# Designing a minibinder for a Glycomyces serine protease

A phenylalanine on one of the target's strands, with other aromatic side chains nearby, marks the site where a 90-residue helical minibinder is modelled against a serine protease from Glycomyces. All structures and outcomes here come from computation, and none from experiment.

Target sequence: MRKLAAAALGAAALAAMTPAPAHAEPIPVDPGIGSGVGAGFLYLEVDREQGATERAVLACPSGQGHARGEEACIQLTAVDGEIGALEAADGMCTKEHDPVTLKGFGIWEGRFVYYEGDFGNHCEGTLATGGTLFDIAAD

Starting binder: SNPYFVFMLNMLRVLREQPNIDYDEFVRFFAKVLKFVRGKLEEEKDKEVIERMIELFNEFVEKIKGKSEEEKREIFKEFVEKIEELVESQ

Here is the predicted structure of the unmutated complex.
Amino acid sequence: MRKLAAAALGAAALAAMTPAPAHAEPIPVDPGIGSGVGAGFLYLEVDREQGATERAVLACPSGQGHARGEEACIQLTAVDGEIGALEAADGMCTKEHDPVTLKGFGIWEGRFVYYEGDFGNHCEGTLATGGTLFDIAAD
Amino acid sequence: SNPYFVFMLNMLRVLREQPNIDYDEFVRFFAKVLKFVRGKLEEEKDKEVIERMIELFNEFVEKIKGKSEEEKREIFKEFVEKIEELVESQ
């Protein structure tokens, strides 16, 4: 399995293969939720198993790129951009089986954020993630 | 293609359609995305692709210096096309 070592480098290569400090962004020192100015930029995707994929961007705090962007930015600021920490919204969905994957990718307060969640349909996924952020489909 | 490259391309495609882009903010944002993705790649072919993306991005940054907003928009469209060609050739 000589391909495991990537370019067949020795122990020095292994140290070089863990190079995060040389390319790392400054680590935020503020661990508090909602303590920043709420600046972020996200790419959002509703990936339908059976149908078209819907896409949007969201710039925070302005809300640009997203039809409900100001509300979405307020929700994200409360959880410091952690999409998976958004509180589920109240609401009713049909039980229609129309699987989607919701994806988020971007930067929040200098930190990379990534989210992926699978749901039985778009409505369920949208409510599970705060009711606003993934409300980006035309239909 | 590697999922990170597809996400970055799709982000750029959506941005291309936005009416008002703050290109200084975009540059700062996208530089951080590129640095993060570079650190996540394990395969040599993907490392080569990300280095090429960084080269194209740096070229874009230099080209927009001193340009009008309309010129920056056209240069940005060219940048997106080059990224698109690179990702889709993988």

That phenylalanine is the target's Phe105. Every change is made in the binder, and each variant is built from and compared with the best design so far, initially the starting one.

## 1. F7L and M11A

In binder helix 1, Phe7 lies against target Tyr43, Lys103, Phe105 and Tyr114, and Met11 against Tyr43 and Phe105. What is the binding outcome of shrinking both?

Prediction: A large reduction. The binder cannot be placed reliably. Lost hydrophobic surface is a likely cause, though neither change can be blamed alone.

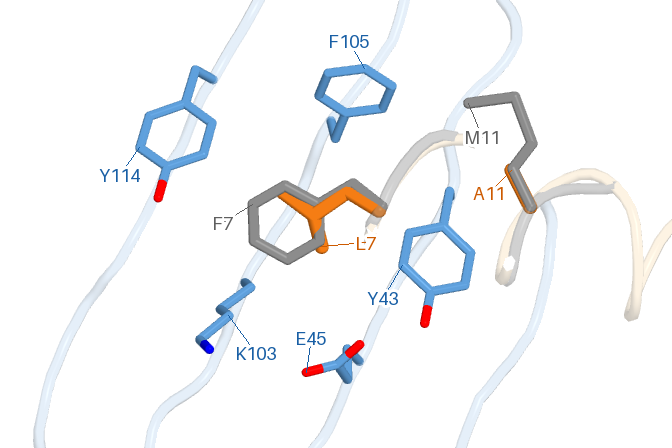
F7L and M11A beside target Tyr43 and Phe105, with old side chains gray, new ones orange and target residues blue. These views use one predicted model apiece and draw its polar contacts as dashes; the text follows the consensus of the predictions, so the two can differ.

## 2. N20Q

Asn20, in a binder loop, just grazes target Gln64. How does N20Q affect complex formation?

Prediction: It is disfavoured, and the pose becomes uncertain. So faint a contact does not explain the loss.

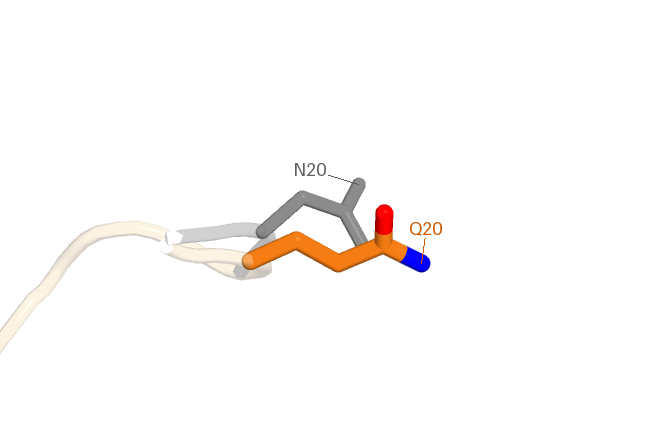
N20Q, with no target residue close enough to draw.

## 3. F36L

Phe36, in binder helix 2, rests against target Phe112. Is F36L likely to gain or lose affinity?

Prediction: Likely to lose a great deal, with no dependable pose. Leucine is still hydrophobic, but its branched shape may fit poorly here.

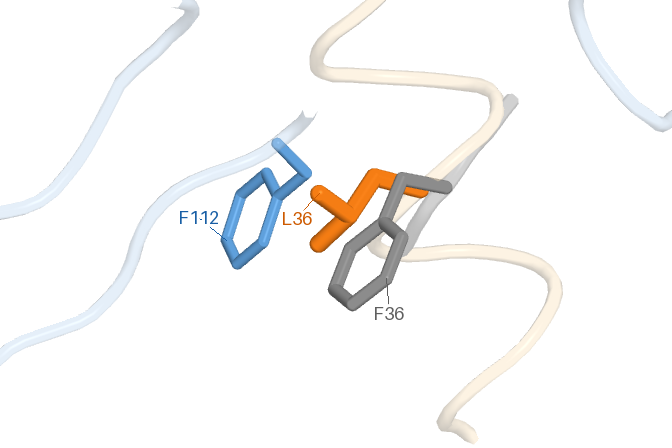
F36L beside target Phe112.

## 4. F29V

Phe29, in binder helix 2, covers target Phe41, Gly106 and Ile107. Does F29V reduce predicted affinity?

Prediction: Yes, sharply, and no clear binding arrangement emerges. Valine is probably too short to span this patch.

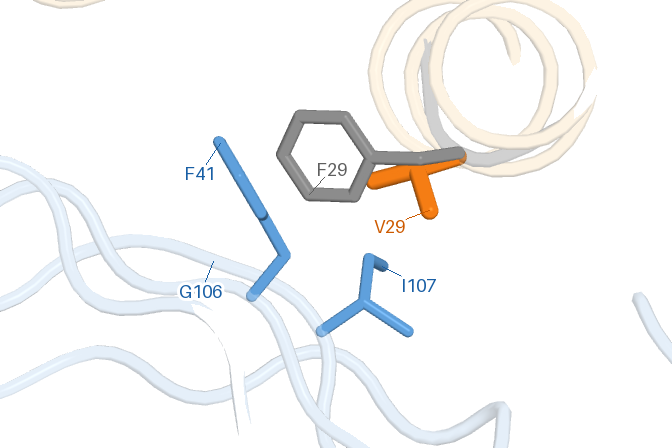
F29V near target Phe41, Gly106 and Ile107.

## 5. R38Q

Arg38, in binder helix 2, has no lasting contact with the target. True or false: the R38Q variant is expected to bind less tightly.

Prediction: True. Gln38 makes no lasting contact either, so the contacts leave the loss unexplained.

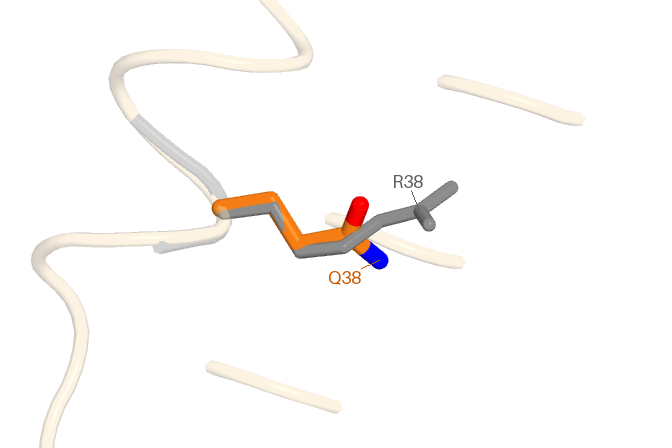
R38Q, with no target residue within drawing range.

## 6. N10Y and R38H

Asn10, in binder helix 1, meets target Tyr43 and Arg55, while the binder's Arg38 has no regular partner. What is the binding outcome of this pair?

Prediction: No meaningful shift. The binder repositions, with Tyr10 and Val14 reaching target Phe41 and Phe7 reaching target Val57; His38 stays unengaged. The new contacts may offset those Asn10 made.

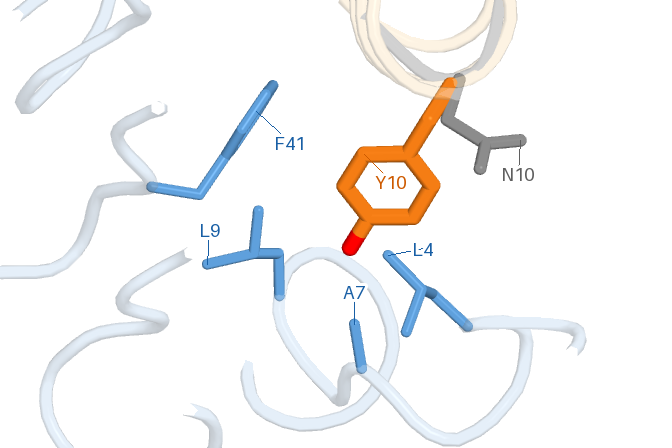
N10Y with target Leu4, Ala7, Leu9 and Phe41.

## 7. F36I

The binder keeps its Phe36 against target Phe112. How does F36I affect complex formation?

Prediction: It is strongly disfavoured, leaving no trustworthy pose. As with leucine, a branched side chain seems a poor substitute for the ring in this design.

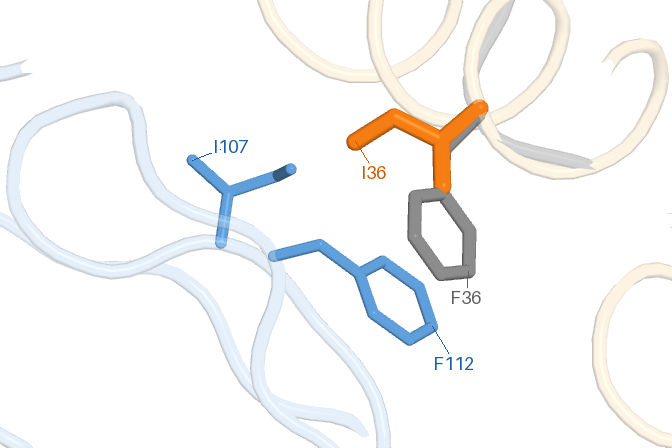
F36I near target Ile107 and Phe112.

## 8. F7Q

The binder's Phe7 sits among target Tyr43, Lys103, Phe105 and Tyr114. Is F7Q likely to gain or lose affinity?

Prediction: Likely to lose heavily, with the binder's placement unresolved. This design appears to rely on the ring's broad contact with the target's aromatics, which a polar amide would not supply.

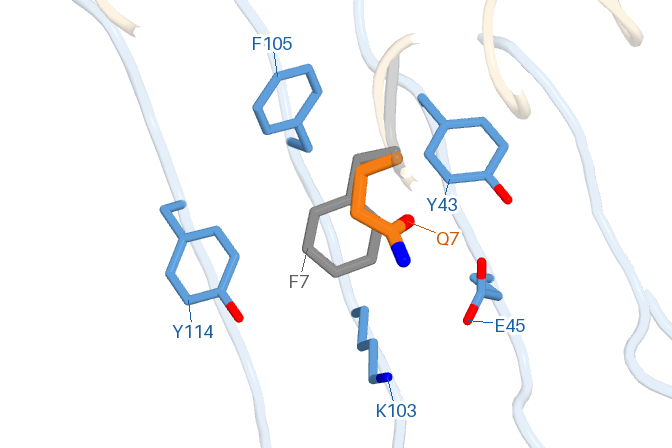
F7Q among target Tyr43, Lys103, Phe105 and Tyr114.

## 9. M11L and K32R

The binder's Met11 touches target Tyr43 and Phe105, and Lys32 in helix 2 lies along target Ile107. Do M11L and K32R reduce predicted affinity?

Prediction: Yes. The pose moves, putting Leu11 against target Ile107 and Arg32 against target Tyr114. The new alignment presumably fits less well, but either change could be responsible.

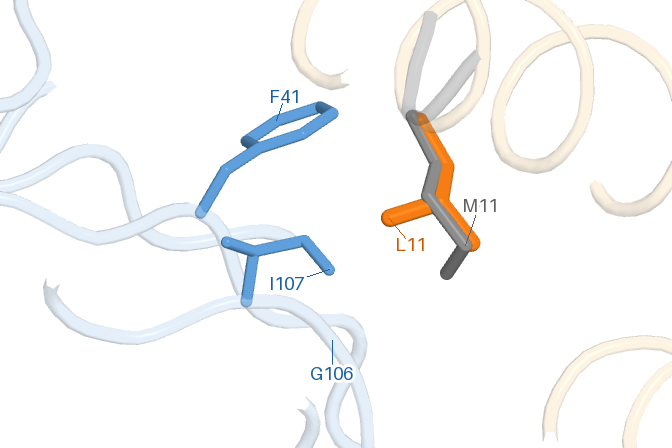
M11L with target Phe41, Gly106 and Ile107.

## 10. V14P and F29N

Val14, in binder helix 1, contacts target Arg55, Ala56 and Val57; the binder's Phe29 covers target Phe41, Gly106 and Ile107. True or false: this variant is expected to bind less tightly.

Prediction: True, by a wide margin, and no credible pose is found. Proline tends to break helices and asparagine gives up the hydrophobic ring, so both may contribute.

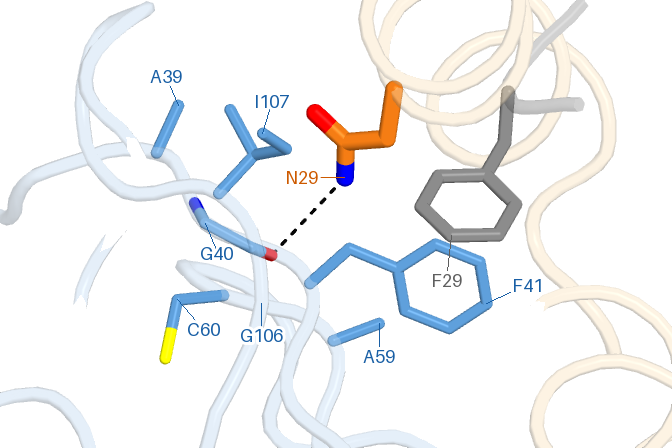
F29N near target Phe41, Gly106 and Ile107.

## 11. F7D

Besides target Tyr43, Phe105 and Tyr114, the binder's Phe7 touches the positively charged Lys103. What is the binding outcome of F7D?

Prediction: A large reduction, with no reliable placement. As with glutamine, the starting design probably cannot spare the ring.

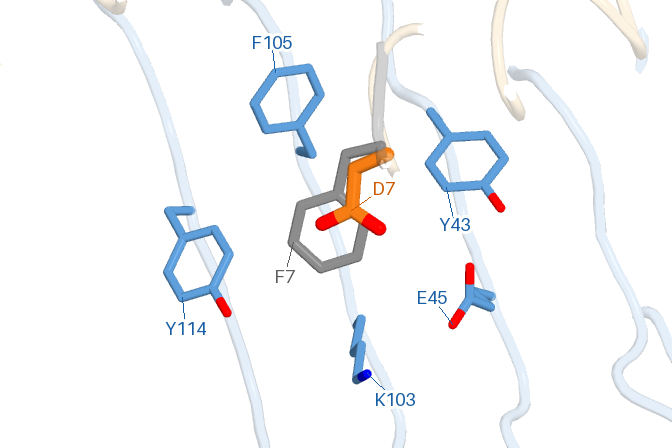
F7D near target Tyr43, Glu45, Lys103, Phe105 and Tyr114.

## 12. S1R and V33L

Ser1, at the binder's tip, has no stable target contact, and Val33 in helix 2 touches target Phe105 and Ile107. How do S1R and V33L affect complex formation?

Prediction: It is strongly favoured, and this becomes the best design so far. In a shifted pose, Leu33 spans target Phe105, Gly106, Ile107 and Phe112. The binder's Tyr4 reaches target Phe112, Phe29 reaches target Ala39, and Arg38 hydrogen bonds to the backbone of target Ala24. Arg1 finds no partner, so better filling by leucine is a plausible reason, but neither change is tested alone.

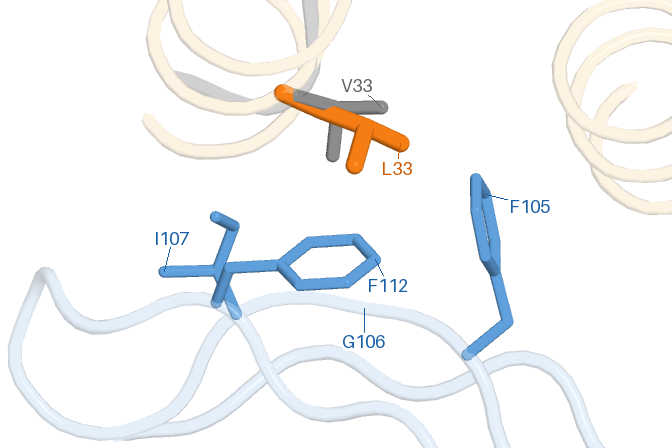
V33L with target Phe105, Gly106, Ile107 and Phe112.

## 13. V14L and F36M

In the design carrying S1R and V33L, Val14 contacts target Arg55, Ala56 and Val57, and Phe36 contacts target Phe112. Is this variant likely to gain or lose affinity?

Prediction: Likely to lose. Leu14 adds target Tyr43, Met36 adds target Ile107, and the binder's Asn10 hydrogen bonds to Tyr43, while its Leu15 leaves target Val57. These contacts offer no clear explanation: touching more need not mean fitting better.

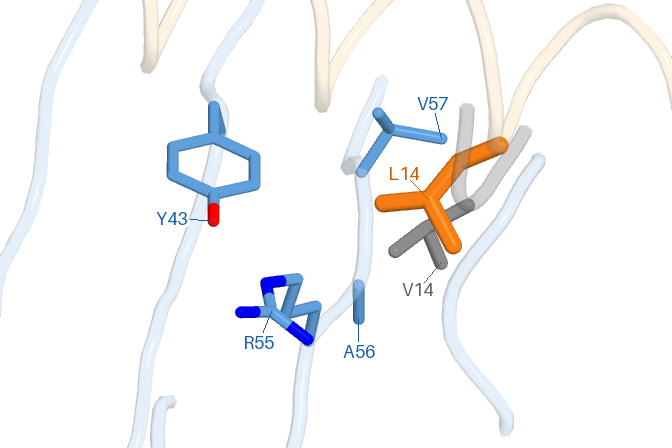
V14L with target Tyr43, Arg55, Ala56 and Val57.

## 14. I21R and F29L

Ile21, in a binder loop, brushes target Gln64, and Phe29 now covers target Ala39, Gly40, Phe41 and Ile107. Do I21R and F29L reduce predicted affinity?

Prediction: Yes, greatly. The binder shifts, Arg21 has no steady partner, and Leu29 keeps only target Phe41. The binder's Phe26 and Phe30 also reach Phe41, but Leu33 loses target Phe112 and Arg38 loses its backbone hydrogen bond. This fits a need for a ring at position 29, though I21R may share the blame.

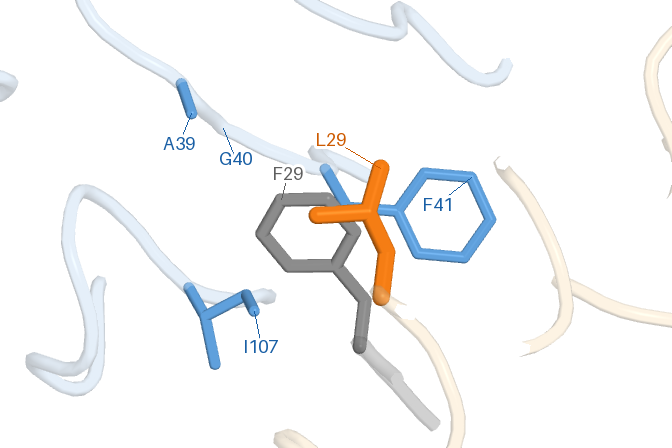
F29L with target Ala39, Gly40, Phe41 and Ile107.

## 15. Y4F

Tyr4, in binder helix 1, leans on target Phe105 and Phe112. True or false: the Y4F variant is expected to bind less tightly.

Prediction: False; binding is roughly equal, and the change is not kept. Phe4 retains both contacts, suggesting that the hydroxyl adds little.

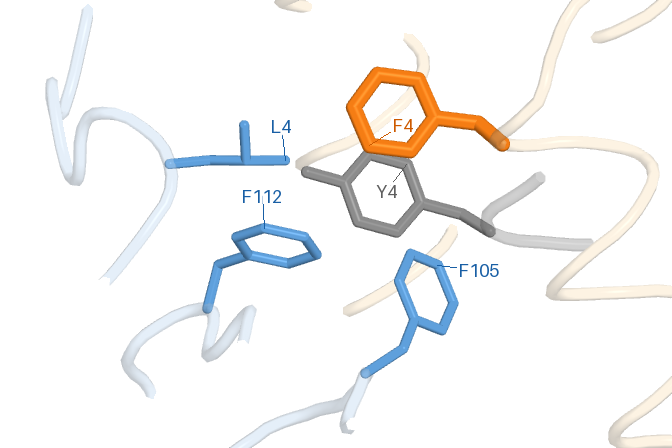
Y4F with target Leu4, Phe105 and Phe112.

## 16. F36A

The binder's Phe36 shares target Phe112 with Leu33. What is the binding outcome of F36A?

Prediction: An improvement, making this the best design so far. Ala36 still touches Phe112. The binder's Phe26, Arg28 and Phe29 gain target Phe41, Val29 and Gly34 respectively, while Leu33 loses target Ile107. With Leu33 present, a small, helix-friendly residue may let helix 2 settle better. Leucine and isoleucine at position 36 were tried only alongside Val33, so they are not directly comparable.

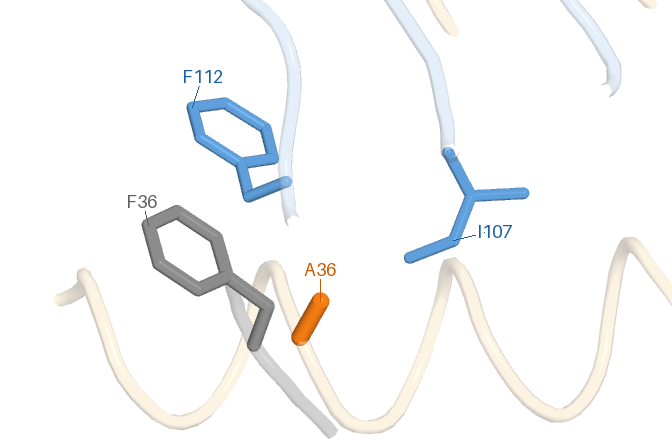
F36A near target Ile107 and Phe112.

## 17. Q18D

In the design that now includes F36A, loop residue Gln18 skims target Val57 and Gly65. How does Q18D affect complex formation?

Prediction: It is essentially unaffected, and the change is not kept. Asp18 only grazes target Gln64, and contacts elsewhere reshuffle. The position is probably too peripheral to matter much.

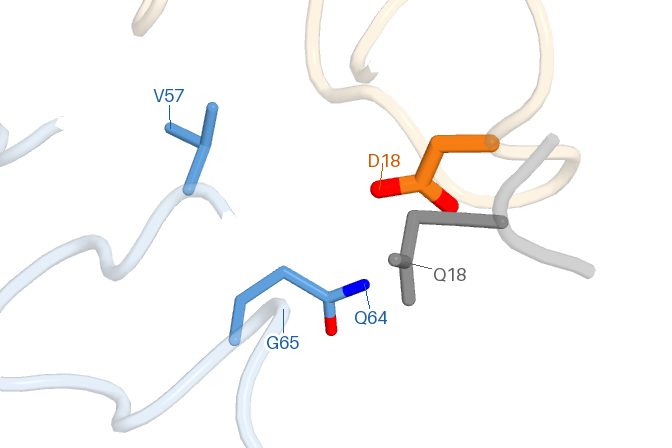
Q18D near target Val57, Gln64 and Gly65.

## 18. F7D and A31S

The binder's Phe7 still meets target Tyr43, Lys103, Phe105 and Tyr114, and Ala31 in helix 2 lightly touches target Pro26 and Ile27. Is this variant likely to gain or lose affinity?

Prediction: Likely neither, and the changes are not kept. Asp7 touches target Phe105 and forms a salt bridge with Lys103, but lies near the like-charged Glu45. Ser31 has no lasting contact. F7D was very costly in the starting design, so the reworked interface may depend less on this ring, although A31S clouds the comparison.

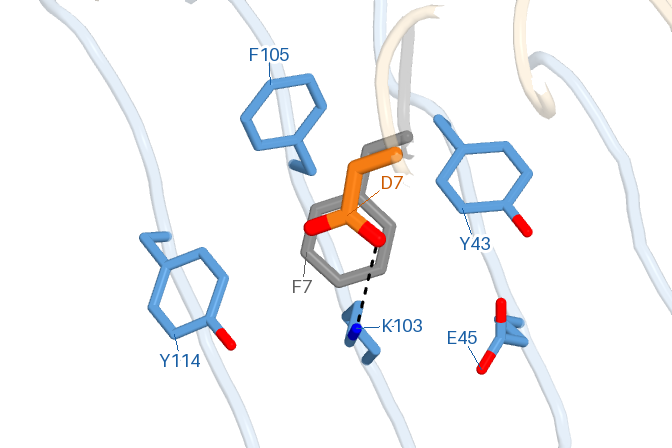
F7D with target Tyr43, Glu45, Lys103, Phe105 and Tyr114.

## The overall best design

Variant 16, carrying S1R, V33L and F36A, is predicted to bind far better than the starting design, with a confidently modelled interface.

Final binder: RNPYFVFMLNMLRVLREQPNIDYDEFVRFFAKLLKAVRGKLEEEKDKEVIERMIELFNEFVEKIKGKSEEEKREIFKEFVEKIEELVESQ

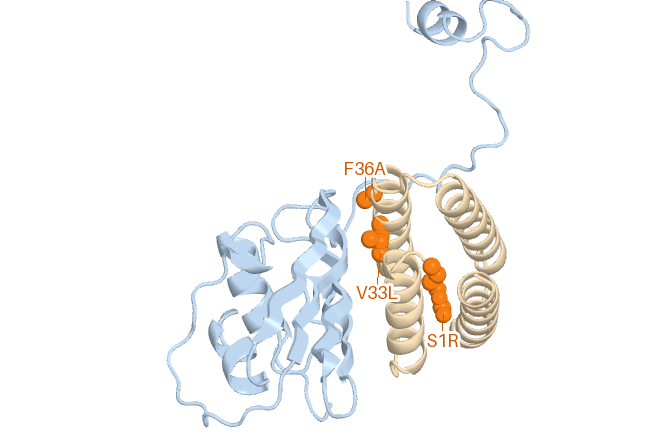
The final complex, with the target pale blue, the binder pale orange and the changed side chains as orange spheres.

## What does this target want from a binder?

The predictions favor hydrophobic coverage of the target's Phe41, Tyr43, Phe105, Ile107 and Phe112. On binder helix 1, that means an aromatic ring at position 4, with Met11 and Val14 retained. Phenylalanine is the safest choice at 7, although the final design tolerates aspartate there together with A31S.

On helix 2, they favor phenylalanine at 29 and leucine at 33 (tested only with Arg1), paired with alanine at 36. Arg38 is worth keeping, as it ends up hydrogen bonded to the target's Ala24 backbone and in a salt bridge with Glu25. Binder helix 3 adds contacts along the target loop from His23 to Ile27, though no variant probes them.

The predictions argue against smaller side chains at 29, branched ones at 36 alongside Val33, and probably proline within helix 1. They also caution against treating positions with little contact, such as 20, as free to change, or assuming that a change's effect carries over from one design to another.